# Editing a minibinder against a Vibrio pilin

The target is the type 4 pilus major pilin from Vibrio.

Target sequence: MKKIVITALAIGVSIATNFSSANVVGTAKRGYETYLTAQSIIEEPRKIVALKISIDSLYQGEANYDGLSNELLINAGKISKDTDPRELEVSTFDIGDDVDAGYRIKLTNVREDTCKQFVRQLHETKFIKRMDIYNSKMIMVDSCQKDSLPYKGNNTVIFSQEYSS

Starting binder sequence: SSEEKEAEEILRKFISGLSGDLDEIAEDANNEELLEKLKQLVGFFEEILEAGLSNEEIRKAAKKMIESLKEIIAKAQ

All structures and binding effects described here are computed predictions, and none has been measured.

1. The first mutant carries G17F in the binder's first helix, and it ranks lower than the starting design, which remains the parent. In the parent, G17 makes a backbone hydrogen bond to the target's Y35. The mutant cannot be placed on the target with confidence, so its contacts are unknown. Glycine lets a neighbouring ring come right up to the backbone, and a bulky phenylalanine plausibly obstructs that approach.

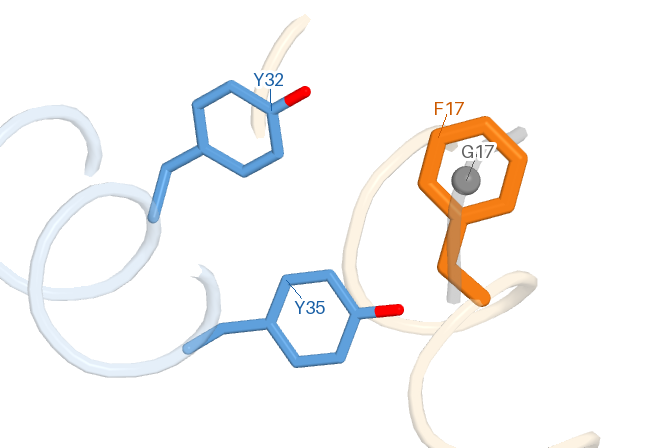
Binder edit G17F beside target residues Y32 and Y35, with the old side chain in gray, the new one in orange and the target's residues in blue. The close-ups each come from a single predicted structure, whose polar contacts are dashed; the discussion ignores those that don't recur across predictions.

2. With E6D, L11Q, D21Q and Q40F together, the binder underperforms in silico, and the edits are dropped. The parent's E6 lies against target V25 and forms a salt bridge with K29, while its L11 meets target A28. Binder D21 rests on and hydrogen-bonds to target Y35, close to the like-charged E43, and binder Q40 only grazes target T34. A shorter acid at 6 or a polar group at 11 could weaken these contacts, but the mutant has no reliable bound model and no edit can be singled out.

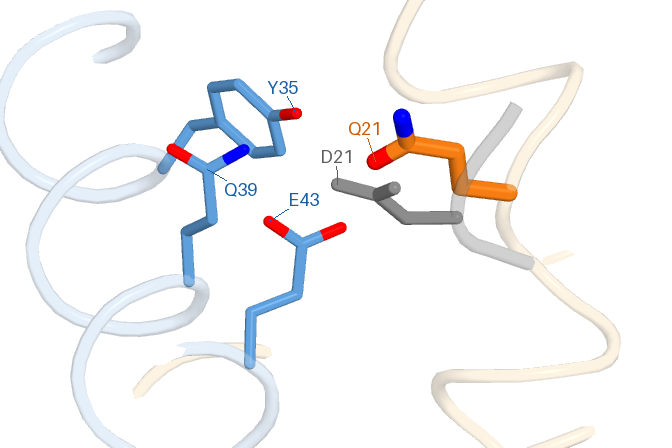
Binder edit D21Q with target Y35, Q39 and E43, the mutant laid onto the parent's pose.

3. The single edit F14L is predicted to bind more tightly, and this mutant becomes the parent. Leucine sits against the same target residues as phenylalanine did: G31, Y32 and Y35. Nearby, binder D21 stops packing against target Y35. These contacts do not explain the gain, although a smaller, more flexible hydrophobic side chain may settle more easily between the tyrosines.

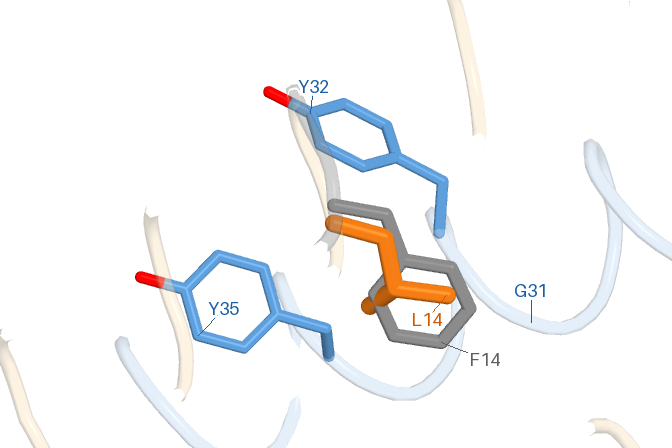
Binder edit F14L with target G31, Y32 and Y35, the old binder laid onto the new pose.

4. Combining E3D, L14F, D28Y and E47G gives a mutant that ranks far lower, so the parent stays. No dependable complex emerges. The edits undo the preceding change at 14, remove the charge that pairs binder D28 with target R46, and delete the side chain with which binder E47 touches and hydrogen-bonds to target T27. Glycine also tends to destabilize a helix. Binder E3 only brushes target V25 and seems to have less at stake, but the effects cannot be separated.

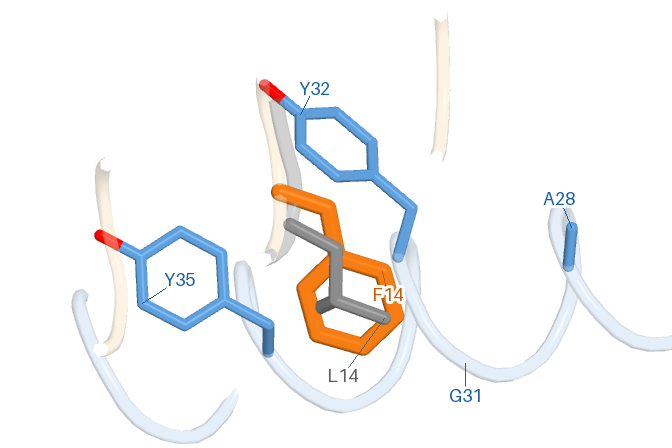
Binder edit L14F with target A28, G31, Y32 and Y35, the mutant laid onto the parent's pose.

5. F44A, in the binder's second helix, ranks about level with the parent and is not kept. The phenylalanine covers target T27, R30, G31 and T34, whereas alanine makes only faint contact with T27 and G31. Elsewhere, binder E24 gains a salt bridge with target R46. Either that bridge offsets the loss or the ring contributes less than its footprint suggests.

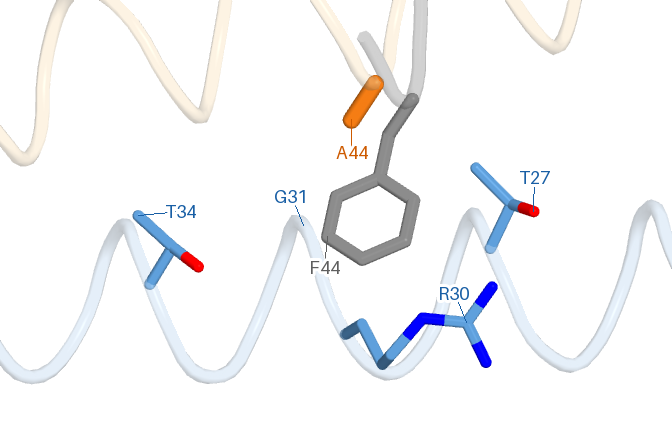
Binder edit F44A with target T27, R30, G31 and T34.

6. The mutant with F44K and A51V is expected to be a much weaker binder and is discarded. Its position on the target is uncertain. Since alanine is tolerated at 44, losing the ring is an unlikely explanation by itself. Lysine may bring an unwelcome positive charge close to target R30, or valine may crowd the spot where binder A51 just reaches target V24.

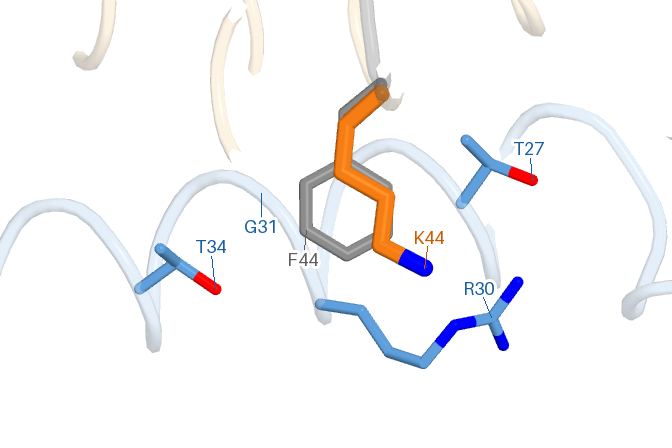
Binder edit F44K with target T27, R30, G31 and T34, the mutant laid onto the parent's pose.

7. E6D, L34I, K37G and L41I together underperform by a wide margin in silico, and none is carried forward from this mutant. Again there is no trustworthy bound structure. Besides shortening the acid that pairs with target K29, the set alters a stripe along the binder's second helix: L34 lies on target A38 and I42, K37 on target T34 and T37, and L41 on target G31, T34 and Y35. A glycine flanked by new β-branched residues could make this helix less stable, though that is only an inference.

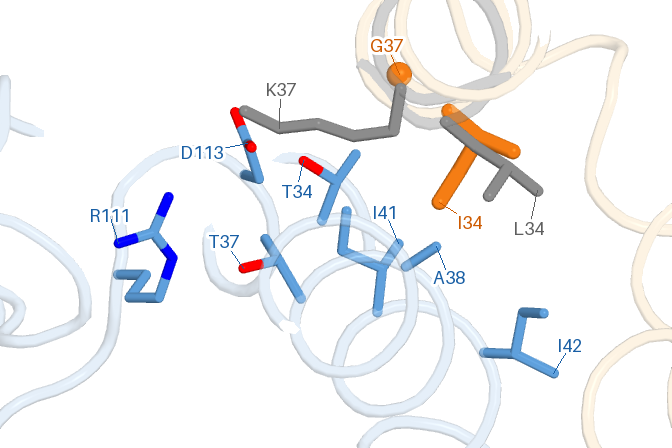
Binder edits L34I and K37G with target residues including T34, T37, A38, I41 and I42, the mutant laid onto the parent's pose.

8. A mutant bearing A7L, E24K, D28N and F44S performs much like the parent in silico, and the parent is retained. Binder L7 meets target V24 and V25 as alanine did, while binder L11 loses touch with target A28. The new K24 leans on target I42 and forms a salt bridge with E43, where the glutamate only skimmed I42 and R46. Binder N28 touches target I42 but gives up the aspartate's bridge to R46, and binder S44 hardly reaches target T27 and G31. Gains and losses may cancel, and a small residue at 44 again appears tolerable.

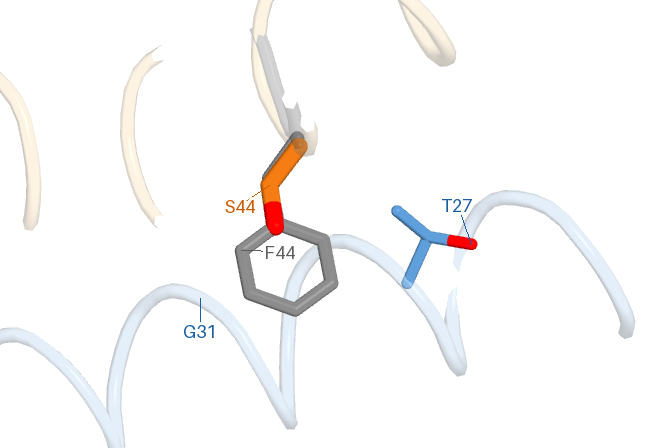
Binder edit F44S with target T27 and G31, the old binder laid onto the new pose.

9. The set A7L, E24M, E32P and L41I ranks higher, and all four edits pass into the new parent. Binder L7 again occupies target V24 and V25. M24 replaces the glutamate's glancing contact with firmer packing against target I42 and R46, which suits a long, uncharged side chain. P32, at the start of the second helix where proline is often comfortable, lightly touches target R120; E32 had no steady partner. Binder I41 keeps target T34 and Y35 but leaves G31.

Elsewhere, binder D21 gains contact with target I42, binder L11 leaves target A28, and binder F44 leaves target T34. Added hydrophobic packing is a reasonable explanation, but the credit belongs to the group.

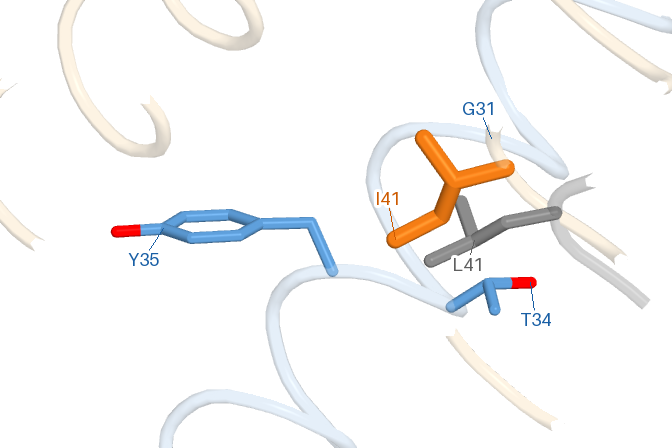
Binder edit L41I with target G31, T34 and Y35.

10. Adding E33D and F44Y yields a mutant predicted to bind far more tightly, and it takes over as the parent. Binder D33 keeps the glutamate's hydrogen bond to target Q117 and adds a salt bridge with R120, perhaps because the shorter side chain holds its charge in a better place. Binder Y44 covers target T27, R30 and G31, just as phenylalanine did. The salt bridge is the clearest change, but neither edit is tested alone.

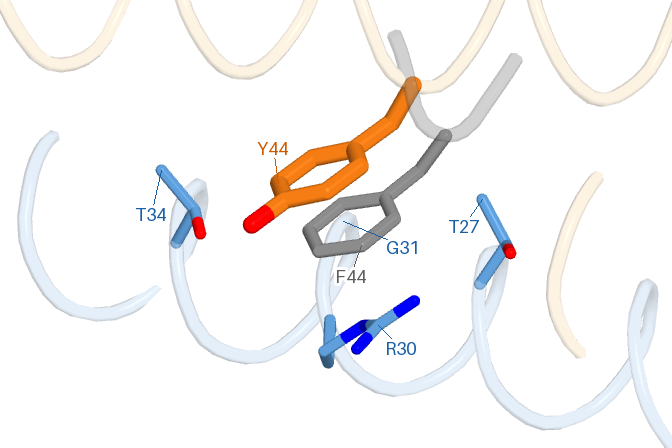
Binder edit F44Y with target T27, R30, G31 and T34.

11. With L18I, D21E, E27L and E47R, the binder ranks far lower, and the parent stands. Binder I18 still touches target Y35. E21 lies against target Y35 and Q39 and keeps the hydrogen bond to Q39, but it loses the aspartate's bond to Y35 and contact with I42, while staying near the like-charged E43. Binder L27 cannot keep the salt bridge to target R46, and binder R47 retains only a trace of the contact with target T27. Binder K13 also comes away from target Y32. The drop probably reflects several of these losses.

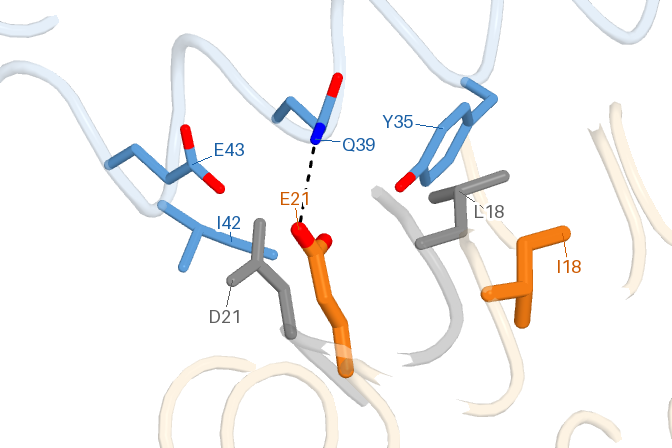
Binder edits D21E and L18I with target Y35, Q39, I42 and E43.

12. G17A, E27A, D33E and I48E make a mutant that is expected to be a much weaker binder, and it is set aside. Binder A17 touches target Y35 in place of glycine's backbone hydrogen bond, consistent with there being little room for a side chain. A27 loses the bridge to target R46, and E33 keeps its bond to target Q117 but loses the bridge to R120. Binder I48 had covered target V24, T27 and A28; glutamate keeps the first two and hydrogen-bonds to the A28 backbone, but brings a charge onto a largely nonpolar patch. Binder L11 regains target A28, evidently without making up for the combined changes.

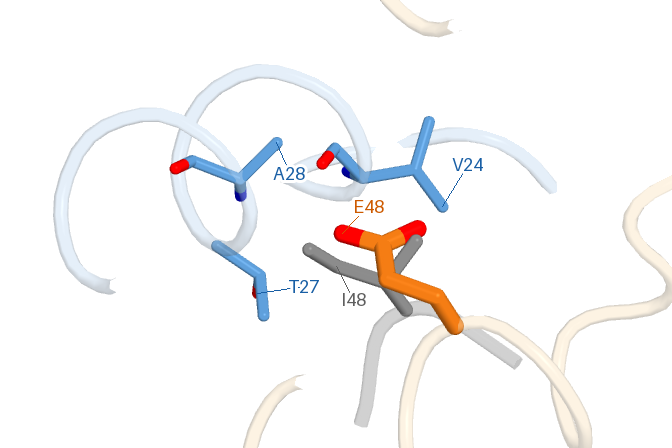
Binder edit I48E with target V24, T27 and A28.

13. The pair L18K and D21E is predicted to bind more weakly and is not adopted. Lysine at 18 has no steady target contact, whereas leucine rested against target Y35, and binder G17 loses its backbone bond to the same tyrosine. E21 preserves the hydrogen bonds to target Y35 and Q39 and remains near E43, but no longer touches I42. A looser hold around target Y35 is the likely cost, although the two edits are not separated.

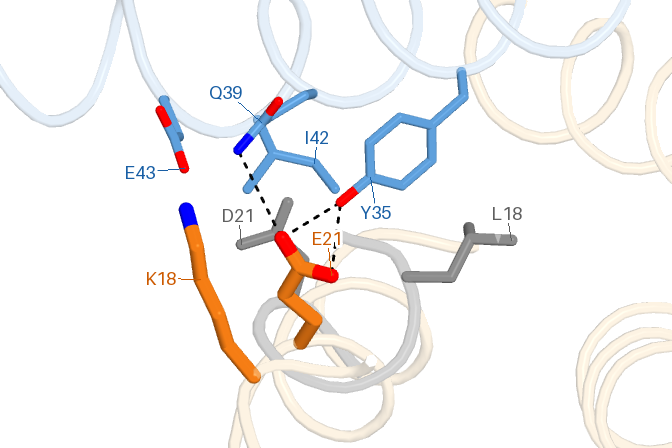
Binder edits D21E and L18K with target Y35, Q39, I42 and E43.

14. For S1N, L14F, K37I and E50K together, predicted binding is essentially unchanged, and the parent is kept. Binder positions 1 and 50 have no lasting target contact before or after. F14 meets target G31, Y32 and Y35 as leucine does, and binder I37 keeps target T34 while trading T37 for A38. Binder L11, L34 and Y44 gain contact with target A28, I41 and T34, respectively, while binder M24 leaves target R46. The earlier advantage of leucine at 14 may be offset by these shifts or may depend on its surroundings.

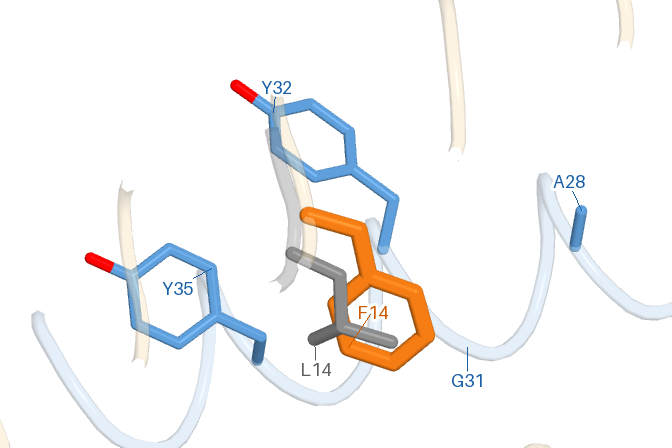
Binder edit L14F with target A28, G31, Y32 and Y35.

15. L7D on its own underperforms in silico, so leucine stays. Where leucine sits against target V24 and V25, aspartate only brushes V25, and the neighbouring binder E6 loses its contact with that valine too. Alanine and leucine both engage this patch, which suggests that it needs a nonpolar partner and poorly accommodates a charge.

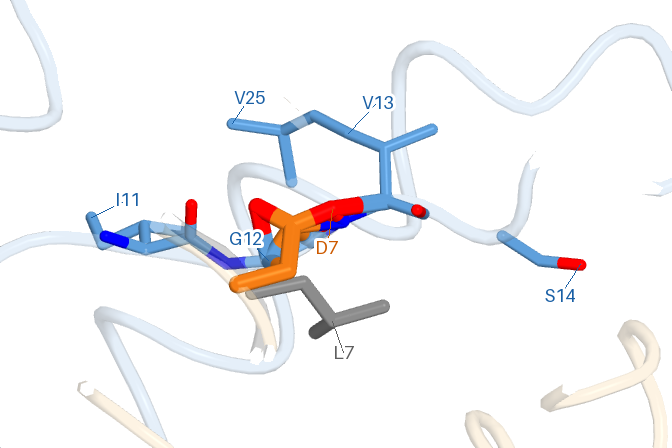
Binder edit L7D with target V25, I11, G12, V13 and S14, the old binder laid onto the new pose.

16. The mutant with N31Q and D33T ranks lower, leaving the parent in place. In the binder's loop, N31 hydrogen-bonds to target Q117; glutamine instead lies against Q117 and bonds to R120. Binder T33 keeps the hydrogen bond to target Q117 but, being neutral, loses the salt bridge with R120. Both glutamate and threonine at 33 lack this bridge and appear in mutants ranked below their aspartate counterparts, which suggests that it matters, though other edits accompany each.

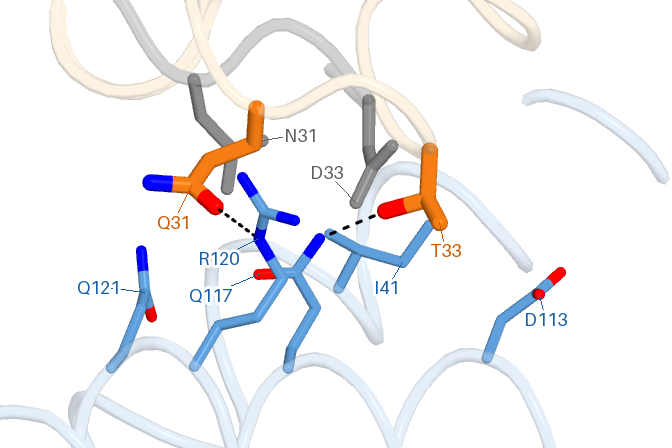
Binder edits D33T and N31Q with target I41, D113, Q117, R120 and Q121.

The best design overall is mutant 10, which carries A7L, F14L, E24M, E32P, E33D, L41I and F44Y. It ranks far higher than the starting design, and its interface is predicted with confidence.

Final binder sequence: SSEEKELEEILRKLISGLSGDLDMIAEDANNPDLLEKLKQIVGYFEEILEAGLSNEEIRKAAKKMIESLKEIIAKAQ

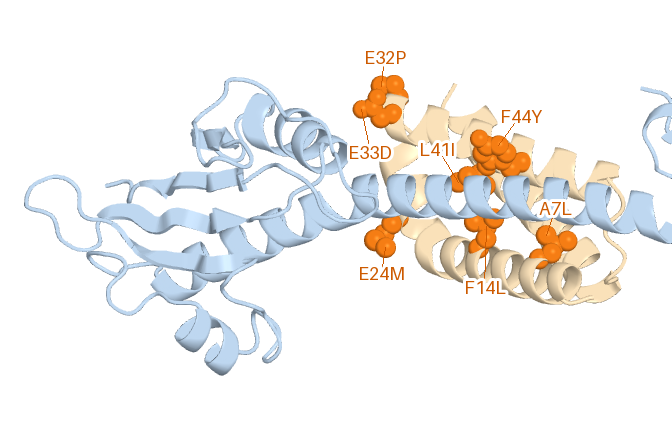
The whole final complex, with the target in pale blue, the binder in pale orange and the side chains that differ from the start as orange spheres.

Against this target, the predictions favor two helices that lay nonpolar side chains along the stretch from target V24 to I42. Binder L7, I10 and I48 cover the end around target V24, V25 and A28, while binder M24 and L34 cover target I42. Target Y35 is the centre, surrounded by binder L14, L18 and I41 and hydrogen-bonded by D21 and the backbone of G17. Leucine is favored at 14 when tested alone, and glycine is the preferred residue at 17. Position 44 tolerates small residues, although the best design has tyrosine there.

Around this core, the predictions favor acids facing the target's basic residues: binder E6 for target K29, binder E27 and D28 for target R46, and binder D33 for target R120, with N31 and D33 also bonding to target Q117. The clearest things to avoid are bulk at binder position 17 and an acid at 7. Mutants with several edits also caution, less directly, against charges at 18 and 48, lysine at 44, glycine within the second helix, and replacing D21, E27 or D33.